# Fitting a nanobody to the helical face of an Hpt domain

The surface this nanobody covers is built from helices and mixes nonpolar side chains with polar and charged ones. It belongs to an Hpt domain-containing protein from Hydrogenophaga.

Target sequence: MFDPSKLELLIGPAPDAQRHVLEKLVEELRAALPAMQQACQENQWQVVQNYAHKYRGTSAVVGASSCAEVLGLLEHAIIVSETQPVPQLLASLNEAIANFEHAVIVHLQTLGALNERPDNH

Starting nanobody: QVQLVESGGGLVQAGGSLRLSCAASRSILDFIFMGWYRQAPGKQRELVADIFQHLGNVYADSVKGRFTIARDNAKNTAYLQMNSLKPEDTAVYYCNAISPNQGGETLWGQGTQVTVSS

The two are predicted to dock like this:
């Protein structure tokens, strides 16, 4: 799911600052997923692990907890050489990314309303 | 115990430049976040600039185009290059970081004073 409380402690409630970070992470996760899927098809497990490690940390810090959880499961599966579930975990990641993107949209709309900034769009 | 030590503050005339350093006592390769905050007398602490690992840099609107954040992983140090300084940039500047693992421990430096005279 999505919990922005840590991000707000780091960079405050300003919608523009949060928008920059959150939209960039959504963009990068959406690009990373097909790269991980292709690496999985080619049995390039170190590539899948590198992506999972990179985005797990960032996802956790911004509060994309469902993405961080699935990325952690992906990383663990490869570390223990139990890679059979990786295609299903990538499907779960796709769902988690979609849910995160939707939650970001709602969150940023809420921040805009609370800050009463007429040009926040 | 990881420590952050700021340096490079001082007195400078308006229009001048300073470079702040934030040295960590361990490797910063896996740090998720490093940032600079400032607090002027009677005001709340505010974000100035940050590095989110691979997400790029965020700057406060008041410093965009004048300040640049960077890091040197070999020296375990983040830098804040401050150009075109204005009296309103006068503040204590603090370095902040998040160590790795699960939203890890938030680390703060002691702060360094920057004073910009007109």

All structures here are models, so every effect on binding is a prediction and not a measurement. Each candidate is made from the parent sequence, meaning the best design so far, and compared with it. Residues are numbered sequentially along each chain, without an antibody numbering scheme.

## The CDR loops

The starting nanobody has no reliable placement on the target, so its residues have no assignable contacts. What happens with L55Q/G103T, which puts polar side chains in CDR2 and CDR3?

The candidate underperforms in silico and is set aside. It also lacks a reliable placement, so contacts cannot explain the result.

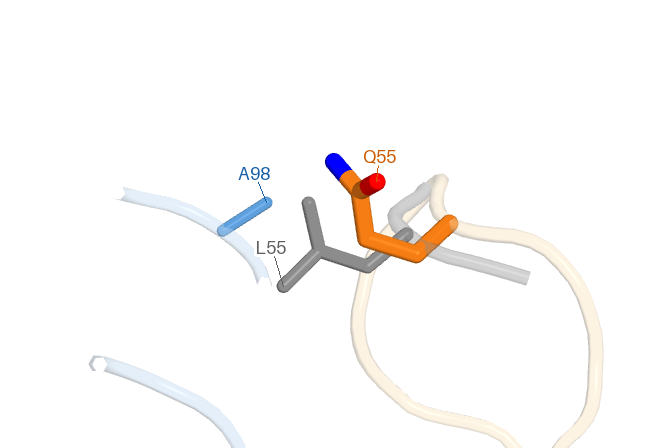
L55Q near target Ala98, with the old binder laid onto the new pose, the old side chain gray, the new one orange and the target residue blue. In every panel, a dashed line is a polar contact in that particular model; the text counts only contacts that most of the models share.

How does I32V/L55Y fare, trimming a CDR1 side chain and giving CDR2 another aromatic ring?

Predicted affinity is lower. The model still cannot seat the binder, and the two swaps cannot be judged separately.

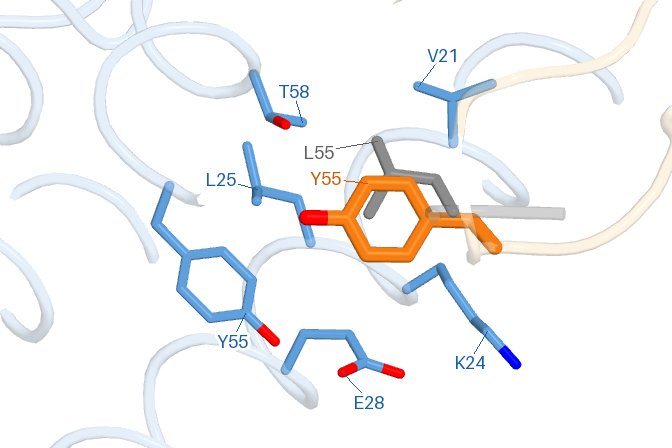
L55Y with target Val21, Lys24, Leu25, Glu28, Tyr55 and Thr58.

What does F52Y do by adding a hydroxyl to binder Phe52 in CDR2?

This candidate is less likely to bind, by the model. Neither version docks convincingly, leaving the cause unclear.

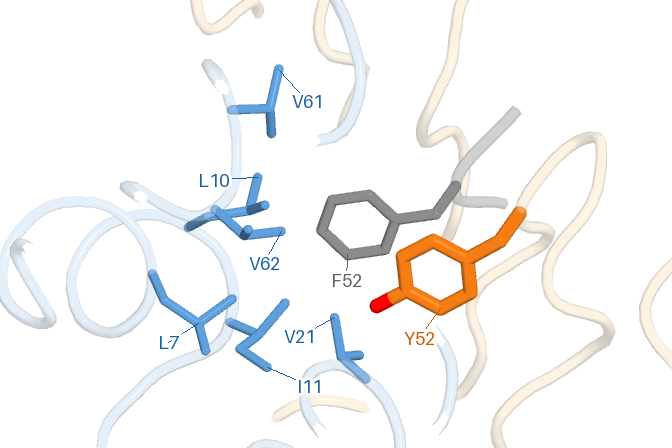
F52Y among target Leu7, Leu10, Ile11, Val21, Val61 and Val62.

What follows from L55D/N57T, which brings a negative charge and a branched polar residue into CDR2?

Predicted binding is reduced, again without a trustworthy interface to interpret. The starting nanobody remains the parent sequence.

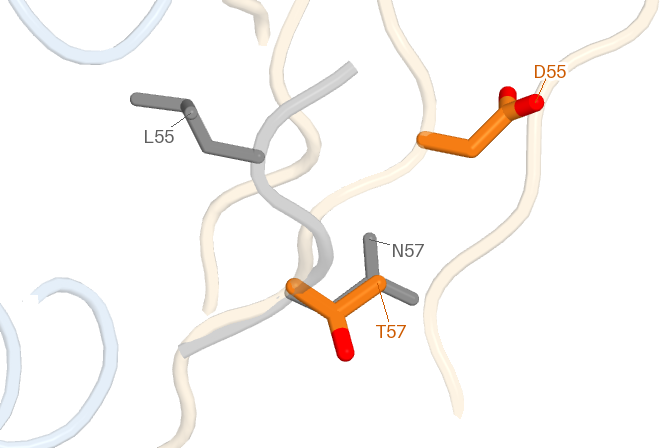
L55D/N57T, with the old binder laid onto the new pose and no target residue near enough to draw.

How does the model respond to I32V/F33Y, which removes a methyl group and adds a hydroxyl at neighboring CDR1 positions?

Predicted affinity is far higher, and both swaps enter the parent sequence. The binder now has a definite position, with its Val32 against target Gly57, Thr58 and Val61 and its Tyr33 against target Leu10. A glycine leaves a shallow hollow on a helix, which may suit the compact valine. Neither swap can take the credit alone, and I32V also appeared in the unsuccessful pairing with L55Y.

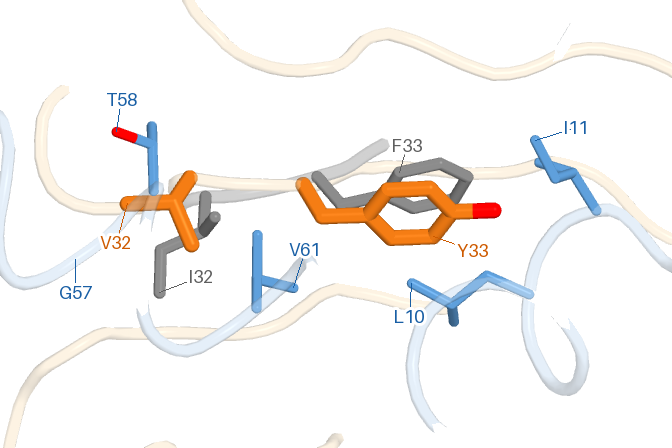
I32V/F33Y with target Leu10, Ile11, Gly57, Thr58 and Val61.

## The nonpolar patch and its rim

Binder Phe52 now nestles among target Leu7, Leu10, Ile11, Val21, Val61 and Val62, while binder Val58 meets target Ile11 and Ala17. What is the effect of F52L/V58L?

The pair is expected to reduce affinity sharply, and the binder loses its defined placement. Both residues remain hydrophobic, so shape probably matters. Leucine may fill the patch less well than a broad ring, though the extra bulk at 58 could also be responsible.

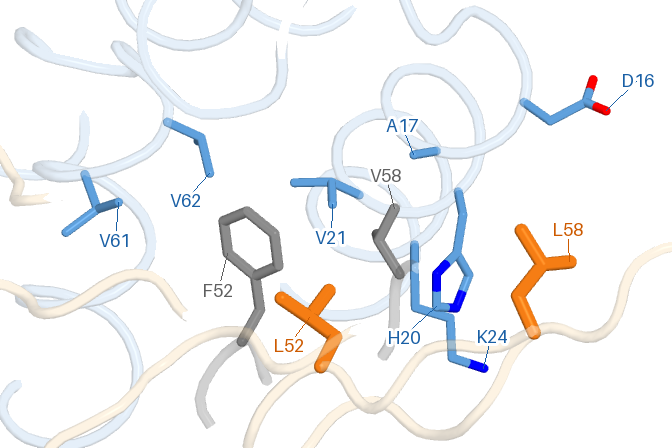
F52L/V58L near target Ala17, His20, Val21, Val61 and Val62.

Binder Tyr33 rests on target Leu10. What happens when Y33I offers an aliphatic side chain instead?

Predicted binding is reduced. Ile33 finds no lasting contact, the binder shifts, and its Phe52 parts from target Leu7, Leu10 and Val62. Tyrosine may therefore help hold the nearby CDR2 ring in place.

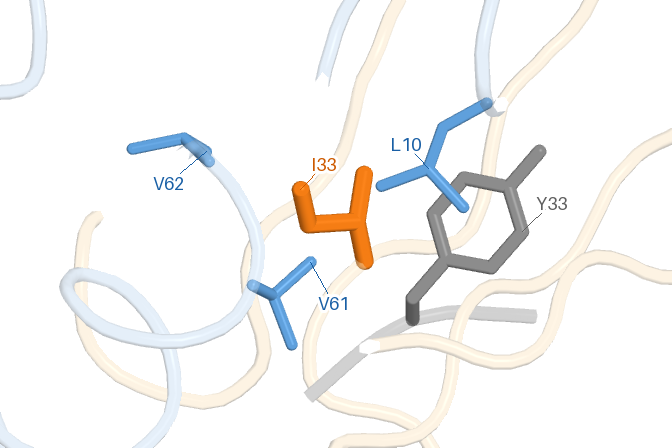
Y33I with target Leu10, Val61 and Val62.

And if Y33N replaces that same ring beside target Leu10 with a small amide?

By the model, the candidate is far less likely to bind, and no dependable arrangement emerges. Asparagine can form hydrogen bonds, but probably lacks the reach and nonpolar surface to cover the leucine.

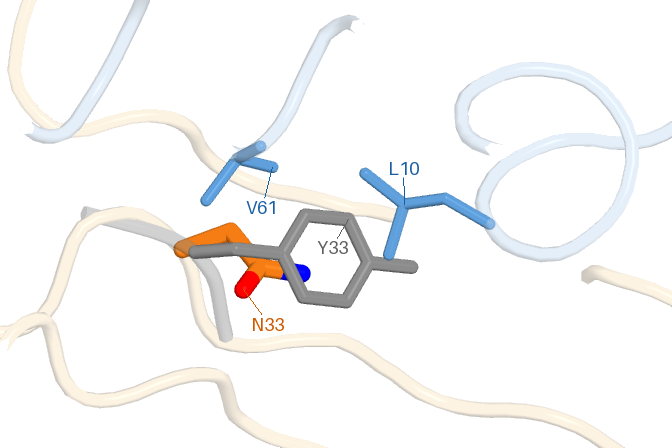
Y33N with target Leu10 and Val61.

Binder His54 hydrogen-bonds to target Glu28 and Thr58 and lies against Lys54, Tyr55 and Thr58. Its neighbor Leu55 touches target Lys24, Leu25 and Thr58. What does H54L/L55K do here?

It underperforms badly in silico, and its position becomes uncertain. Leucine cannot make histidine's side-chain hydrogen bonds, and the new lysine would bring positive charge near target Lys24. Either could account for the decline.

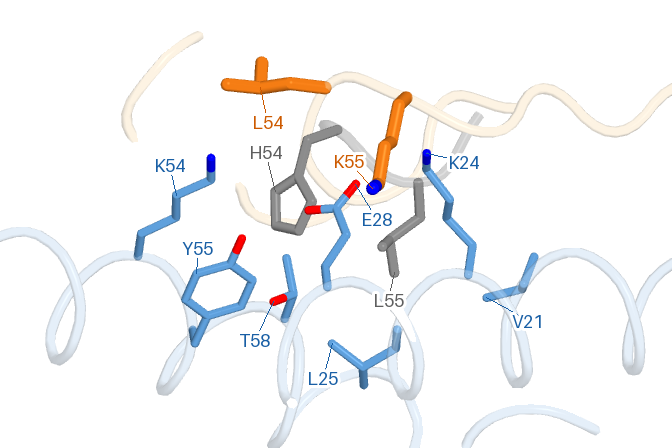
H54L/L55K laid onto the earlier design's pose, near target Lys24, Leu25, Glu28, Tyr55 and Thr58.

Y33L/H54D changes both the ring on target Leu10 and the histidine bonded to target Glu28 and Thr58. Where does that leave the candidate?

Predicted affinity is much lower, with no reliable docking. Aspartate may be repelled by Glu28, and losing the tyrosine has already proved costly in single swaps, but their shares cannot be separated.

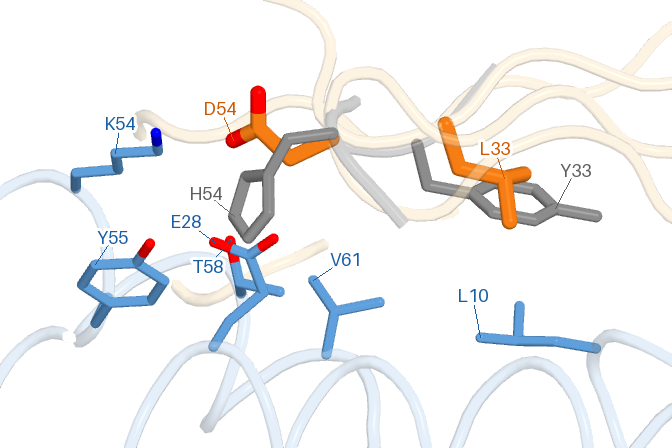
Y33L/H54D with target Leu10, Glu28, Lys54, Tyr55, Thr58 and Val61.

What does F52Y do in the present parent sequence, where binder Phe52 is surrounded by the target's leucines, valines and isoleucine?

The swap is expected to reduce affinity greatly, and the model no longer settles on a placement. A likely reason is that the hydroxyl at the ring's tip would give up water without finding a polar partner.

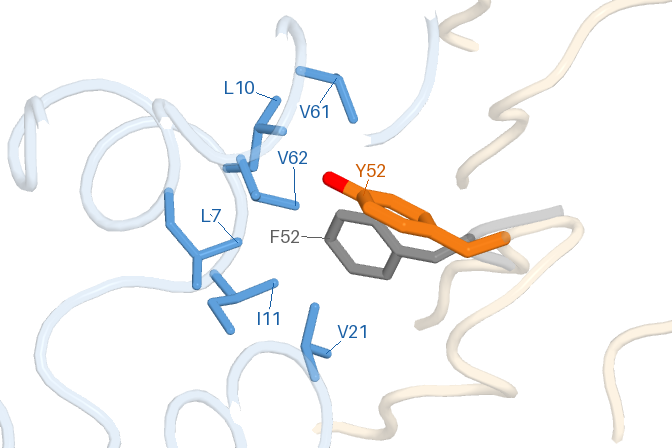
F52Y laid onto the earlier design's pose, among target Leu7, Leu10, Ile11, Val21, Val61 and Val62.

How does F52W fare, replacing the phenyl ring in that same nonpolar patch with a larger indole?

Predicted binding is greatly improved, and Trp52 joins the parent sequence. It contacts target Leu7, Val21, Val61 and Val62, but no longer Leu10 or Ile11. The benefit may come from a closer fit of its broad, mostly nonpolar face, which offers more surface than leucine and lacks tyrosine's projecting hydroxyl.

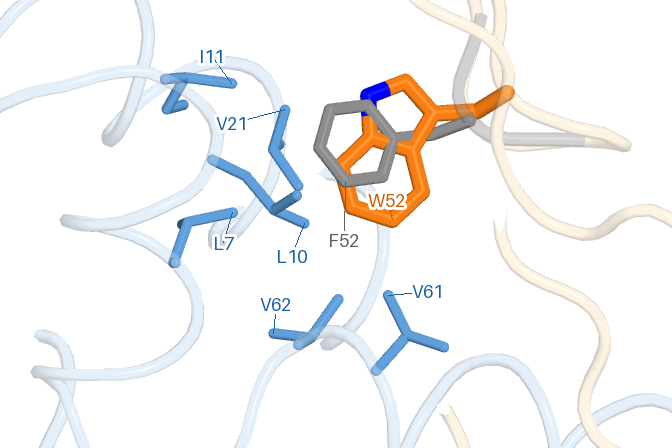
F52W among target Leu7, Leu10, Ile11, Val21, Val61 and Val62.

With Trp52 installed, binder Tyr33 still leans on target Leu10. What comes of Y33D?

The candidate is much less likely to bind, by the model. Asp33 holds no steady contact. Although binder Trp52 gains target Thr58, binder Val32 leaves Gly57 and binder His54 loses its hydrogen bond to Glu28. A short, charged group seems a poor partner for leucine, and the disturbance appears to spread across the interface.

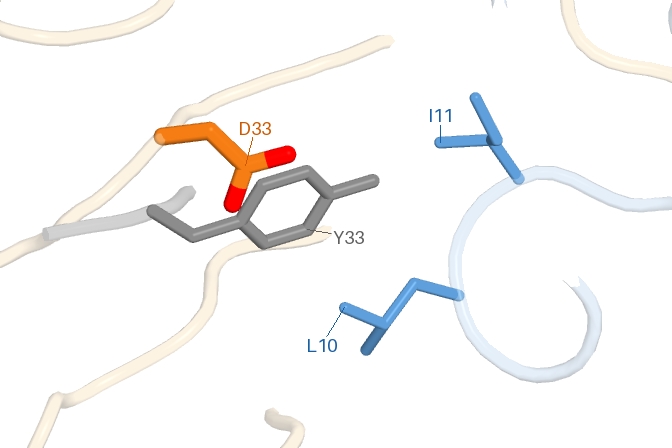
Y33D beside target Leu10 and Ile11.

## Around target Arg56 and Thr58

In CDR3, binder Pro100 sits against target Gly57. What happens when P100G removes its ring?

The candidate outperforms the parent sequence in silico and replaces it. The backbone of Gly100 hydrogen-bonds to target Arg56, while binder Val58 loses touch with target Ala17. Glycine frees the backbone and restores the amide hydrogen that proline lacks, and either feature might permit the new bond.

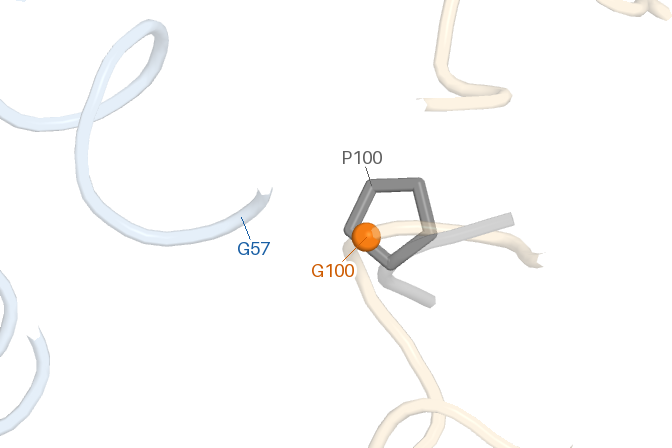
P100G beside target Gly57.

Binder His54 now hydrogen-bonds to the backbone of target Lys54 as well as to Glu28 and Thr58. What is the result of H54S, which keeps the position polar?

Predicted affinity is lower, so histidine stays. Ser54 only grazes target Lys24, Glu28, Lys54, Tyr55 and Thr58. It is probably too short to bridge the partners that the histidine ring reaches.

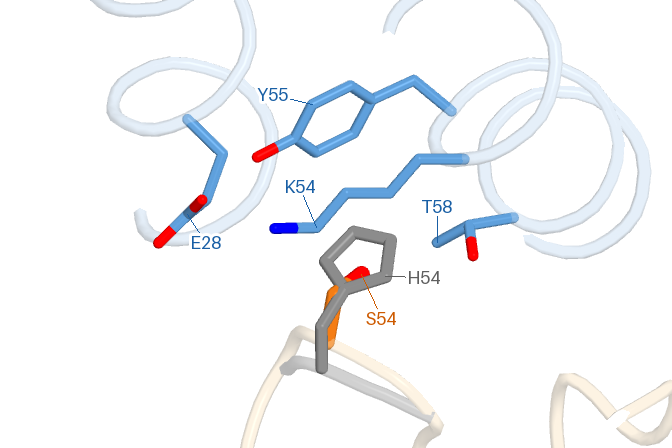
H54S with target Glu28, Lys54, Tyr55 and Thr58.

## The edges of the interface

Binder Gln53 lightly brushes target Lys54 and Thr58, and binder Thr106 in CDR3 just reaches target Lys6. What does Q53S/T106P change?

Predicted binding is essentially unchanged, and the parent sequence is kept. Ser53 skims target Thr58, while Pro106 has no persistent partner. Such marginal contacts may matter little, although a paired swap can hide opposing effects.

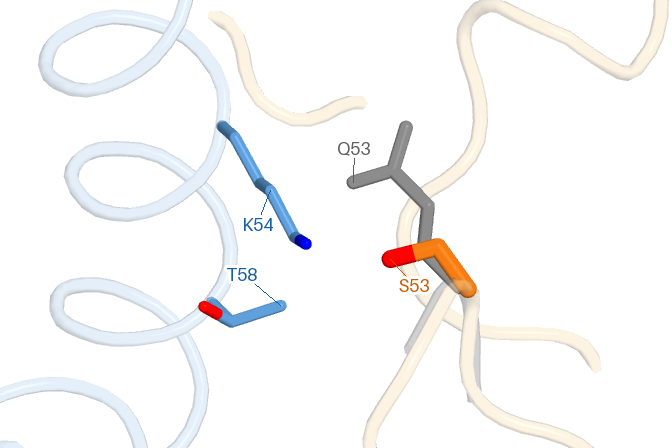
Q53S near target Lys54 and Thr58.

Binder Asn57 in CDR2 makes glancing contact with target His20. How does N57T compare?

Predicted affinity stays about level, and the swap is not carried forward. Thr57 meets His20 just as lightly, suggesting that either small polar residue can occupy this edge.

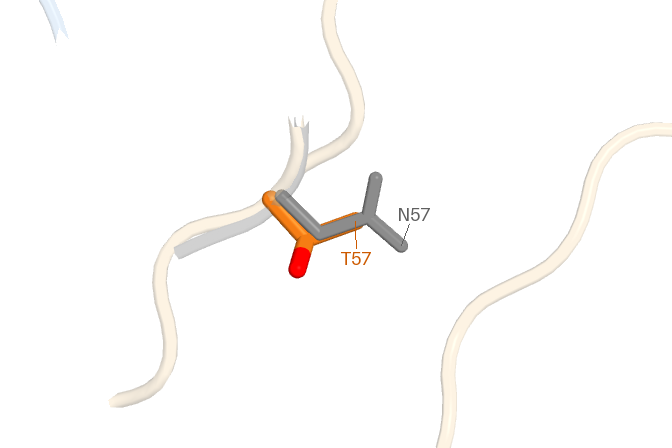
N57T, with no target residue close enough to draw.

What does T106P do alone, given binder Thr106's faint contact with target Lys6?

It underperforms in silico and is dropped. Pro106 makes no stable contact, though binder Val58 regains target Ala17. Proline may constrain the base of CDR3 unfavorably. If so, Q53S may have offset that cost in the earlier pair, but the contacts do not show how.

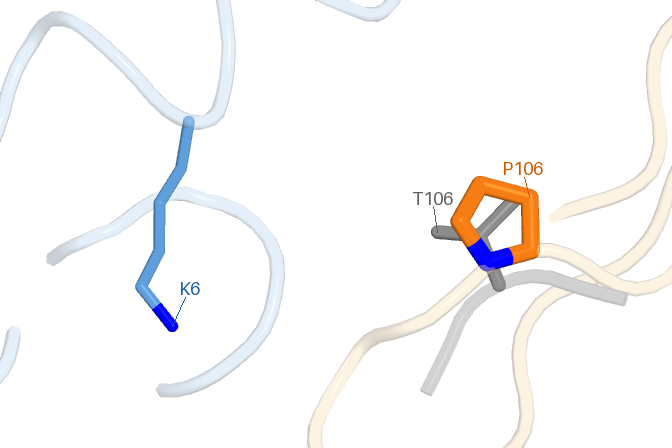
T106P beside target Lys6.

## The whole interface

The best design overall carries I32V/F33Y/F52W/P100G. It has a confidently modeled interface and far higher predicted affinity than the starting nanobody.

Final sequence: QVQLVESGGGLVQAGGSLRLSCAASRSILDFVYMGWYRQAPGKQRELVADIWQHLGNVYADSVKGRFTIARDNAKNTAYLQMNSLKPEDTAVYYCNAISGNQGGETLWGQGTQVTVSS

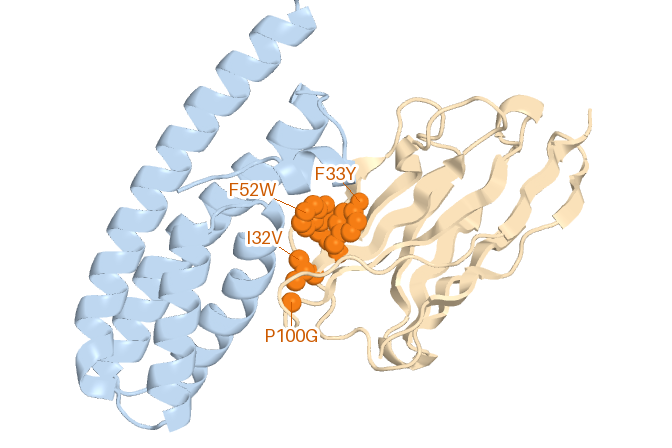
The final complex, with the target pale blue, the binder pale orange and side chains that differ from the start as orange spheres.

The predictions favor a binder that covers the target's nonpolar patch with aromatic rings: tryptophan at binder position 52 against target Leu7, Val21, Val61 and Val62, and tyrosine at 33 against target Leu10. A compact valine at 32 fits over target Gly57, though its benefit is seen only together with Tyr33. Binder Tyr37, Leu47 and Ile98, never varied, complete the cover over target Leu10, Ile11 and Val61.

At the rim, the model favors histidine at binder position 54, reaching target Glu28, Thr58 and the Lys54 backbone. Binder Leu55 lies beside it against target Lys24 and Leu25, though its replacements are tested only in pairs. Glycine is preferred to proline at 100, where the binder's backbone bonds to target Arg56, much as binder Gly104 does to target Lys6.

The predictions argue against a hydroxyl on the ring at 52, a smaller nonaromatic residue at 33, the loss of histidine at 54, and proline introduced alone at 106. They favor close-fitting nonpolar surfaces in the center, with polar groups placed where they can reach partners around it.